# Mutating a nanobody against a cyanobacterial anti-sigma factor antagonist

The surface this nanobody covered was mostly helical, with a serine- and glycine-rich stretch beside a patch of leucine, isoleucine and methionine. It belonged to an anti-sigma factor antagonist from Cyanophyceae. All the structures and outcomes here came from computer predictions, and none from experiments.

Target sequence: MIKVIELSGILDGTQVDAFHQQIGEALETGASVILVDLEKVTFMDSSGLGALASAHKKVRAAGKRLSFCSIGEQVKILFELTSMDQVFEVFPNREAFDQTVLSGAVS

Starting nanobody: QVQLQESGGGLVQAGGSLRLSCKASGIIFSEYLMTWYRQAPGKERELVALITSDGYTYTVDSVKGRFTISRDNVQNTVYLEMNNLKPEDTAVYYCNALNSRIFEQYWGQGTQVTVSS

Numbering runs sequentially along each chain, with no antibody scheme. Every mutation was made on the nanobody and compared with the current lead, the best design up to that point.

## Step 1: Thr52→Asn

Thr52, in CDR2, only grazed target Ser46 and Gly50. The predicted effect of Thr52→Asn on binding was severely detrimental. The variant had no reliable docked position. Such light contacts hardly explained this, though threonine's branched side chain may have supported the loop's shape.

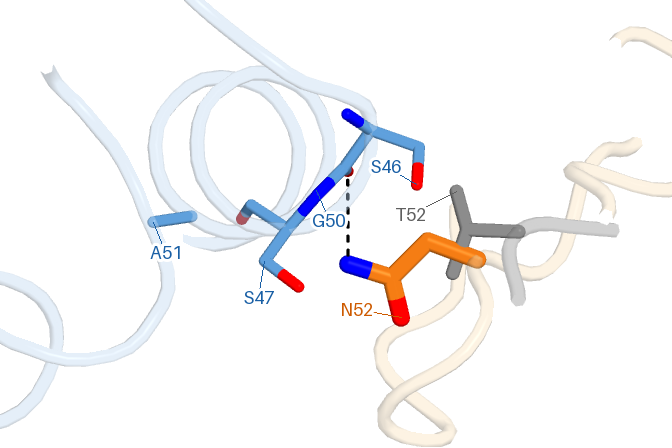
Thr52→Asn near target Ser46, Ser47, Gly50 and Ala51, with the old side chain gray, the new one orange and target residues blue. Only one of the repeated predictions is pictured each time, with dashes for its possible hydrogen bonds; the discussion ignores those that don't recur across predictions.

## Step 2: Thr57→Glu

Thr57, also in CDR2, brushed target Lys57. After Thr57→Glu, the nanobody was predicted to hold on more tightly, and this became the current lead. The glutamate made no persistent target contact, so any attraction to the nearby lysine remained a guess.

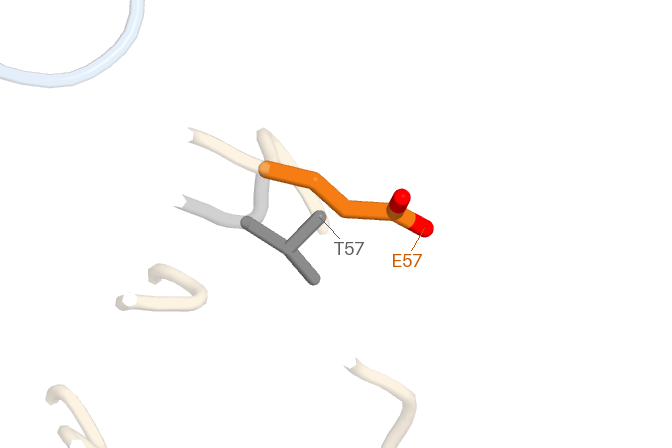
Thr57→Glu, with no target residue near enough to draw.

## Step 3: Leu98→Pro + Ser100→Arg

In CDR3, Leu98 rested against target Leu81, while Ser100 touched target Ser46 and hydrogen-bonded to its backbone. Together, the mutations sent predicted binding sharply down, and no convincing complex emerged. Proline could have distorted the loop or arginine crowded the interface, but the pair could not be separated.

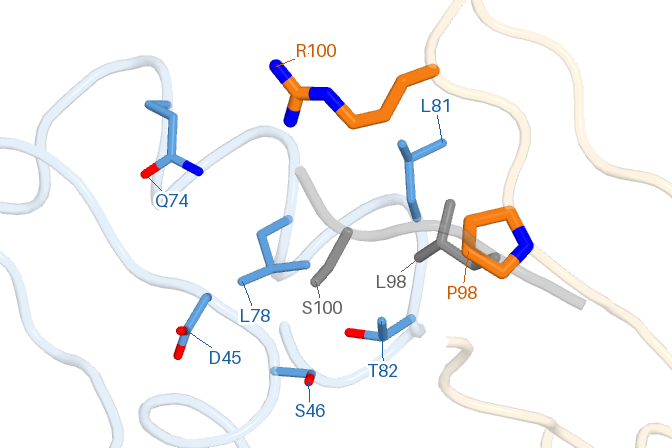
Leu98→Pro + Ser100→Arg laid onto the earlier design's pose, near target Asp45, Ser46, Leu78 and Leu81.

## Step 4: Phe103→Trp

Phe103, in CDR3, lay across target Gln74, Ile77, Leu78 and Leu81. Introducing Phe103→Trp lowered predicted binding. Tryptophan kept three of those partners but lost Leu78, suggesting that the larger ring fitted this hydrophobic patch less well.

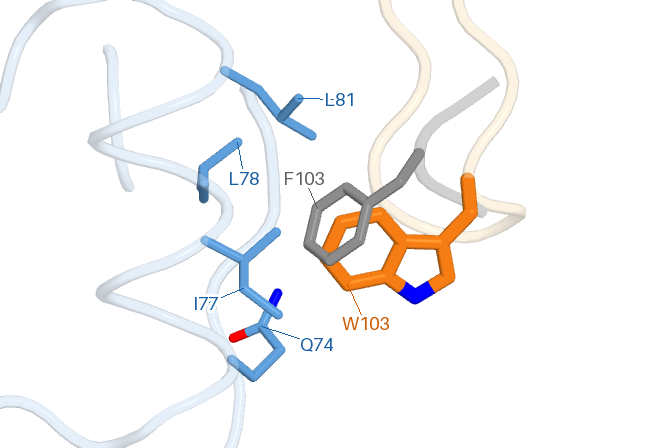
Phe103→Trp beside target Gln74, Ile77, Leu78 and Leu81.

## Step 5: Arg101→Ile

Arg101, in CDR3, leaned on target Phe43 and formed a salt bridge with target Asp45. The Arg101→Ile variant kept roughly the same predicted affinity, and the current lead stayed. Isoleucine retained only the Phe43 contact, so the salt bridge seemed dispensable.

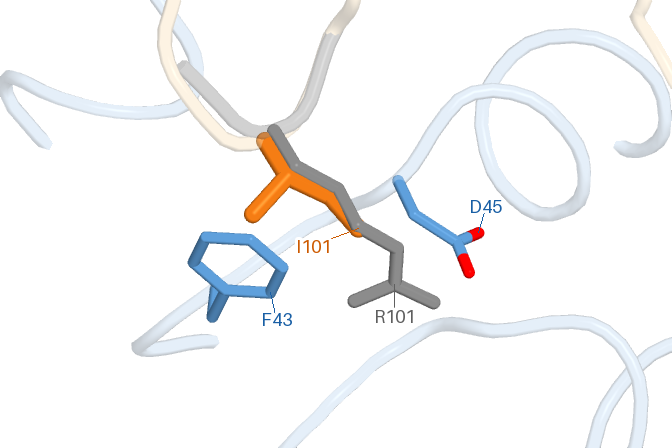
Arg101→Ile beside target Phe43 and Asp45.

## Step 6: Tyr58→Phe + Leu98→Tyr

Tyr58, in CDR2, contacted target Ala53, Met84 and Val87, and Leu98 met target Leu81. The pair's effect on computed binding was strongly detrimental, leaving no dependable pose. One mutation removed a hydroxyl and the other added a bulky polar ring. The latter looked more disruptive, but this step isolated neither.

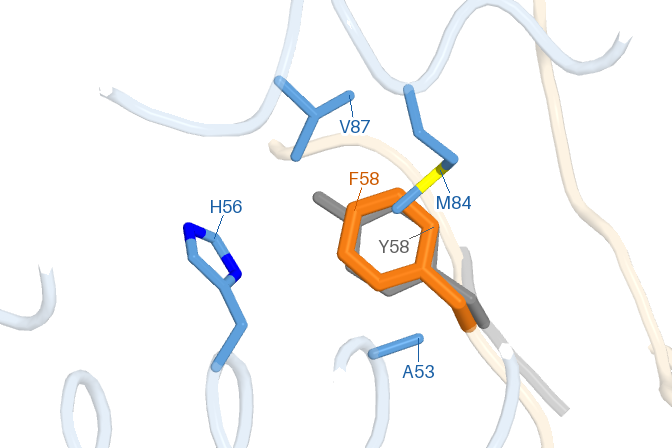
Tyr58→Phe near target Ala53, His56, Met84 and Val87.

## Step 7: Arg101→His

Arg101 still had its contact with target Phe43 and its salt bridge to Asp45. After Arg101→His, the modelled grip was about as tight as that of the current lead, which was retained. Histidine touched both residues without a salt bridge, again suggesting that covering Phe43 mattered more than charge.

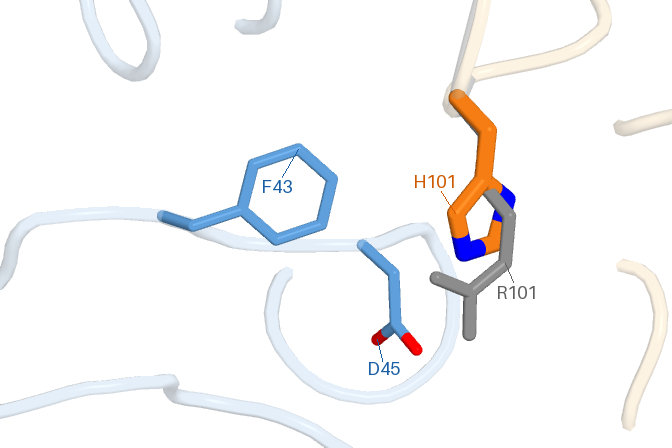
Arg101→His beside target Phe43 and Asp45.

## Step 8: Ser100→Tyr

Ser100 sat against target Ser46, hydrogen-bonded to its backbone. With Ser100→Tyr, predicted binding fell steeply, and the nanobody found no clear placement. Serine reaches a backbone from very close range, and an aromatic ring probably could not fit that space.

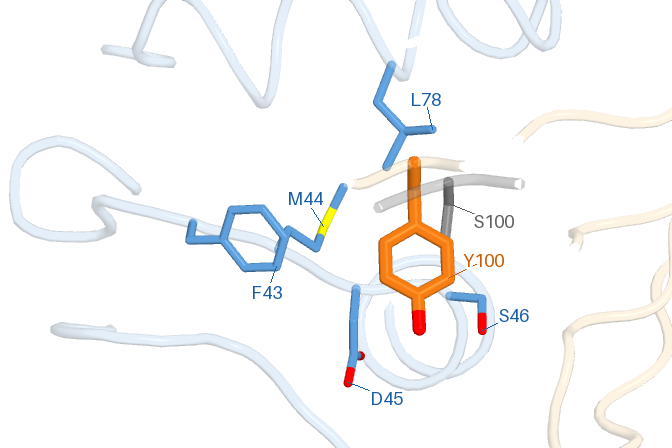
Ser100→Tyr near target Phe43, Met44, Asp45, Ser46 and Leu78.

## Step 9: Asp54→Tyr

Asp54, in CDR2, touched and hydrogen-bonded to target Ser47. Introducing Asp54→Tyr greatly lowered predicted binding. No trustworthy pose remained to inspect, but a short carboxylate is a good partner for a serine hydroxyl, and tyrosine was unlikely to reproduce that geometry.

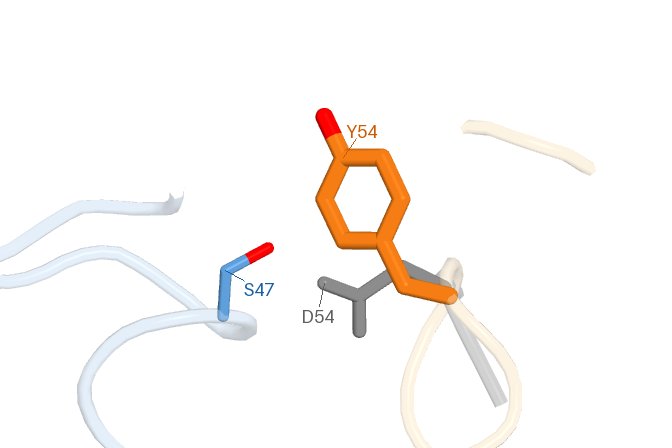
Asp54→Tyr beside target Ser47.

## Step 10: Leu98→Met

Leu98's partner was target Leu81. The Leu98→Met variant lost predicted affinity. Methionine still reached Leu81, but nanobody Tyr58 lost touch with target Ala53. Perhaps the flexible, unbranched chain seated the nanobody less precisely than leucine did.

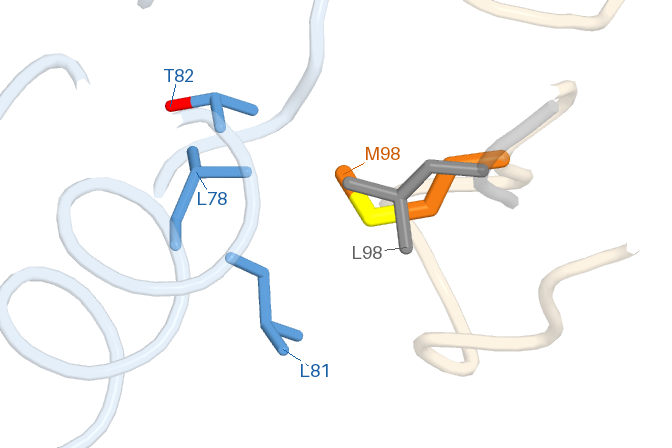
Leu98→Met near target Leu78, Leu81 and Thr82.

## Step 11: Tyr56→His

Tyr56, in CDR2, spread over target Val16, His20, Gly50 and Ser54. The predicted effect of Tyr56→His was heavily detrimental. Histidine stayed on Gly50 and hydrogen-bonded to Ser54, but no longer reached Val16 or His20. A polar ring may have been a poor cover for the helix face exposed at the glycine.

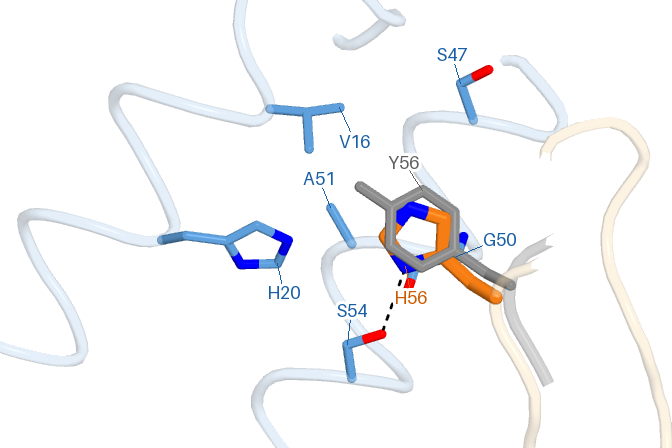
Tyr56→His near target Val16, His20, Gly50 and Ser54.

## Step 12: Thr52→Leu + Ser100→Asn

Thr52 and Ser100 both contacted target Ser46, with Ser100 also bonding to its backbone. After these mutations, the nanobody was expected to hold on far more loosely, and its position was uncertain. Both side chains had grown near the same serine, so either could have crowded it.

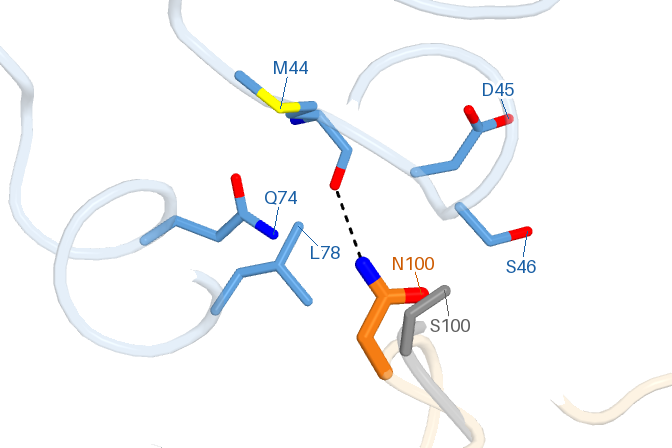
Ser100→Asn near target Met44, Asp45, Ser46, Gln74 and Leu78.

## Step 13: Tyr56→Val

Tyr56 still covered target Val16, His20, Gly50 and Ser54. Tyr56→Val sent predicted binding up, giving a new current lead. Valine touched only Gly50, while nanobody Ser53 gained a backbone hydrogen bond to target Ser46. A compact nonpolar group probably let CDR2 settle better. Since valine gave up Val16 and His20 too, their loss alone could not explain histidine's result.

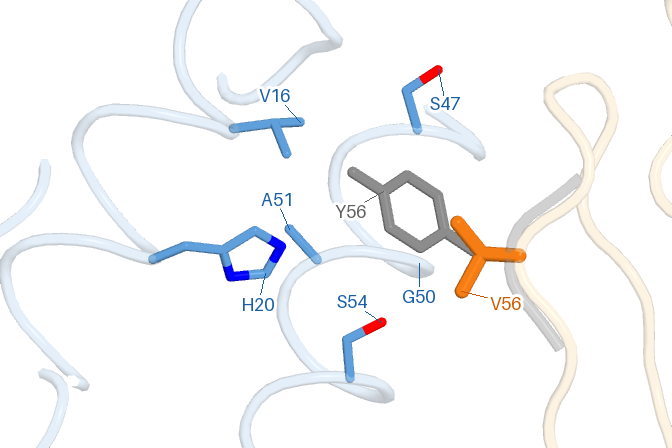
Tyr56→Val near target Val16, His20, Gly50 and Ser54.

## Step 14: Ser53→Thr + Tyr58→Phe

Ser53 made side-chain and backbone hydrogen bonds to target Ser46, and Tyr58 contacted target Ala53, His56, Lys57, Met84 and Val87. Introducing both mutations raised predicted binding, and they were carried forward.

Thr53 kept the bonds and added packing against Ser46, plausibly through its extra methyl. Phe58 retained target His56, Met84 and Val87, a largely hydrophobic site with little apparent need for a hydroxyl. Neither could be credited alone, but the result pointed to Leu98→Tyr as the likelier problem in step 6.

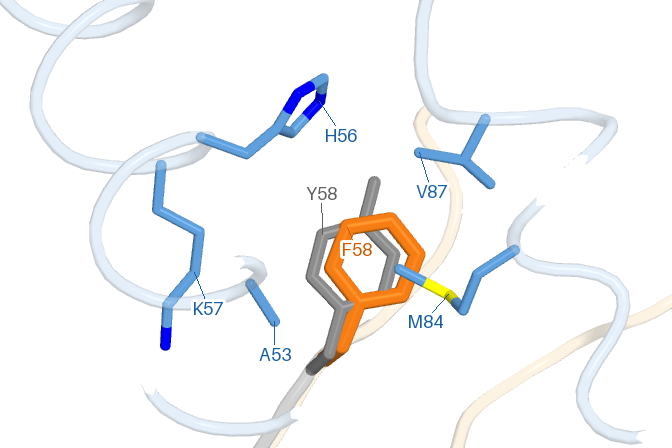
Tyr58→Phe near target Ala53, His56, Lys57, Met84 and Val87.

## Step 15: Thr52→Ile + Arg101→Lys

Thr52 skimmed target Ser46 and Gly50, and Arg101 rested on target Phe43. The double variant lost a great deal of predicted affinity.

Ile52 pressed against Ser46 and Gly50, while Lys101 had no stable partner. Nanobody Thr53 lost its backbone bond and packing with Ser46, and Asp54 lost its bond to target Ser47. Isoleucine may have wedged CDR2 away, consistent with every replacement at 52 being larger than threonine, although the lysine could also have contributed.

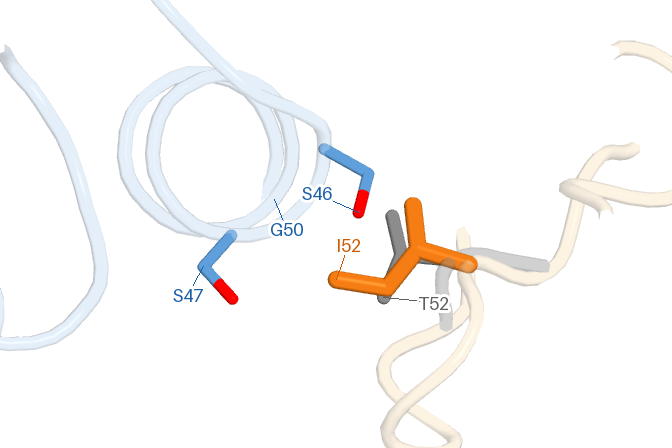
Thr52→Ile beside target Ser46, Ser47 and Gly50.

## Step 16: Phe103→Leu

Phe103 covered target Gln74, Ile77, Leu78 and Leu81. The effect of Phe103→Leu on computed binding was essentially neutral, so phenylalanine stayed. Leucine gave up Gln74 but, unlike tryptophan, kept all three aliphatic partners, which suggested that those mattered more than aromaticity.

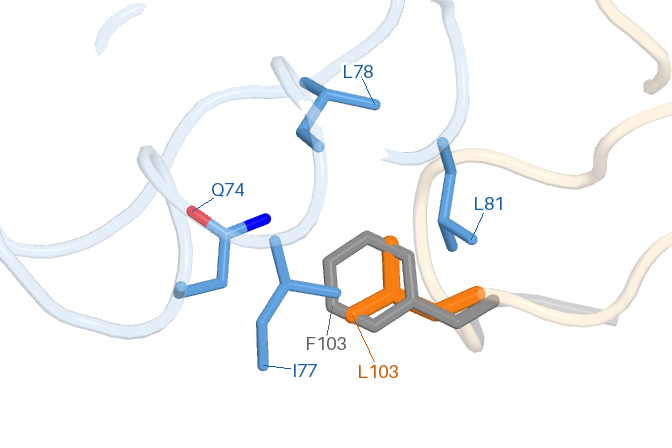
Phe103→Leu beside target Gln74, Ile77, Leu78 and Leu81.

## Step 17: Ser100→Lys

Ser100 now nestled against target Asp45 and Ser46, keeping its bond to the Ser46 backbone. After Ser100→Lys, the predicted hold was much looser. Lysine only grazed both residues, without the bond, and nanobody Phe103 lost target Gln74 and Leu78. Despite the nearby negative charge, the long side chain apparently displaced CDR3.

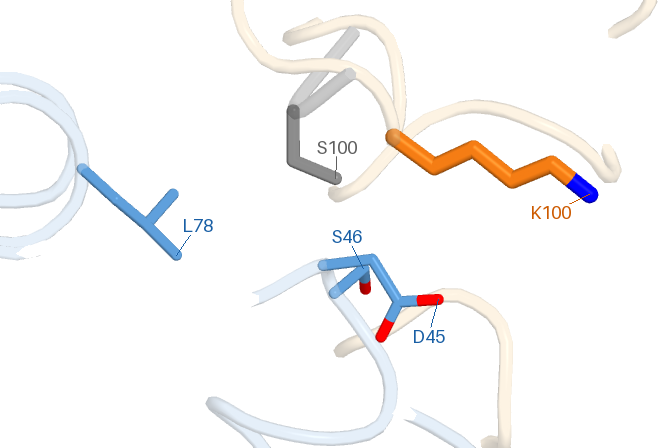
Ser100→Lys near target Asp45, Ser46 and Leu78.

## Step 18: Leu98→Phe

Leu98 again started against target Leu81. With Leu98→Phe, predicted binding went down. The ring reached target Leu78 and Thr82 as well as Leu81, but framework Tyr37 lost its hydrogen bond to the Leu81 backbone. The extra bulk probably gained packing at the expense of that bond.

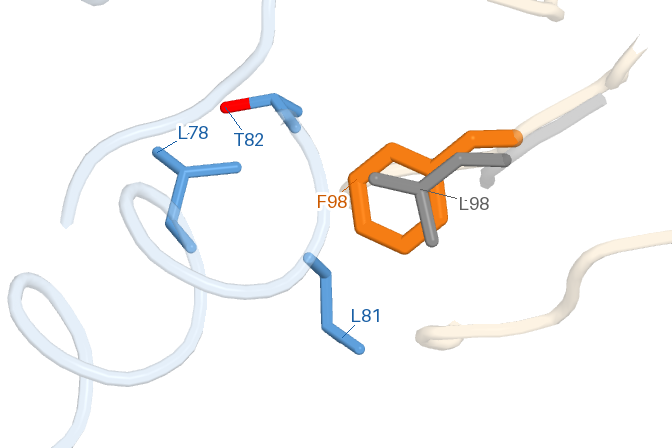
Leu98→Phe near target Leu78, Leu81 and Thr82.

## Step 19: Gln105→Val

Gln105, in CDR3, made only glancing contact with target Leu81. Introducing Gln105→Val left predicted binding about the same, and it was not kept. Valine settled against Leu81, and nanobody Phe58 picked up target Lys57, but these additions, perhaps too peripheral, brought no evident benefit.

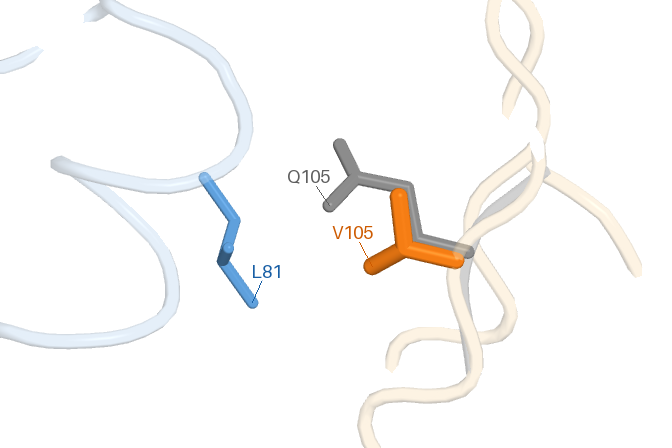
Gln105→Val beside target Leu81.

## The final design

The best design came from step 14 and carried Ser53→Thr + Tyr56→Val + Thr57→Glu + Tyr58→Phe, all in CDR2. It was predicted to bind far better than the starting nanobody, with a confidently modelled interface.

Final nanobody: QVQLQESGGGLVQAGGSLRLSCKASGIIFSEYLMTWYRQAPGKERELVALITTDGVEFTVDSVKGRFTISRDNVQNTVYLEMNNLKPEDTAVYYCNALNSRIFEQYWGQGTQVTVSS

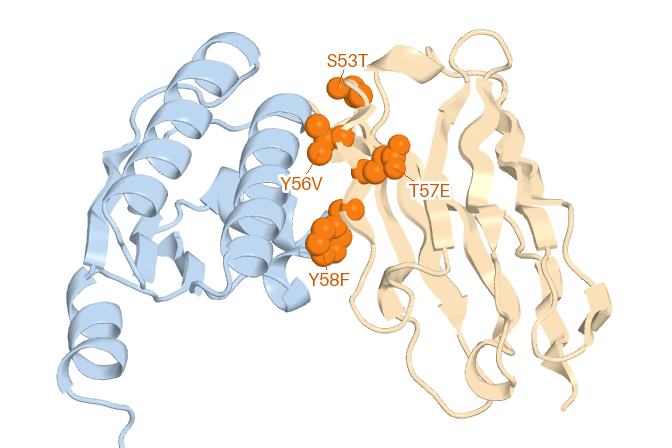
The whole final complex, with the target pale blue, the nanobody pale orange and side chains that differ from the start as orange spheres.

## What this target wants from a binder

Around target Ser46 and Ser47, the predictions favored short hydrogen-bonding side chains: nanobody Thr53, Asp54 and Ser100, with Thr52 left alone. Over target Gly50, they favored a compact nonpolar valine at 56. Nanobody Glu57 helped for unclear reasons, and in the final model it was its backbone that bonded to target Lys57.

On the hydrophobic side, they favored Leu98 against target Leu81, phenylalanine or leucine at 103 over target Ile77, Leu78 and Leu81, and Phe58 against target Met84 and Val87. Nanobody position 101 accepted arginine, isoleucine or histidine, each touching target Phe43.

Several contacts were never tested by mutation. Nanobody Tyr37 bonded to target Ser83 and the Leu81 backbone, and Asp61 paired with target Arg60. Nanobody Leu33, Leu47 and Leu50 met target Thr82, Ser83 and Met84, respectively.

The predictions argued against larger side chains at nanobody positions 52, 54 and 100, histidine at 56, tryptophan at 103 and every replacement tried for Leu98. Above all, they disfavored added packing that came at the cost of the existing hydrogen bonds.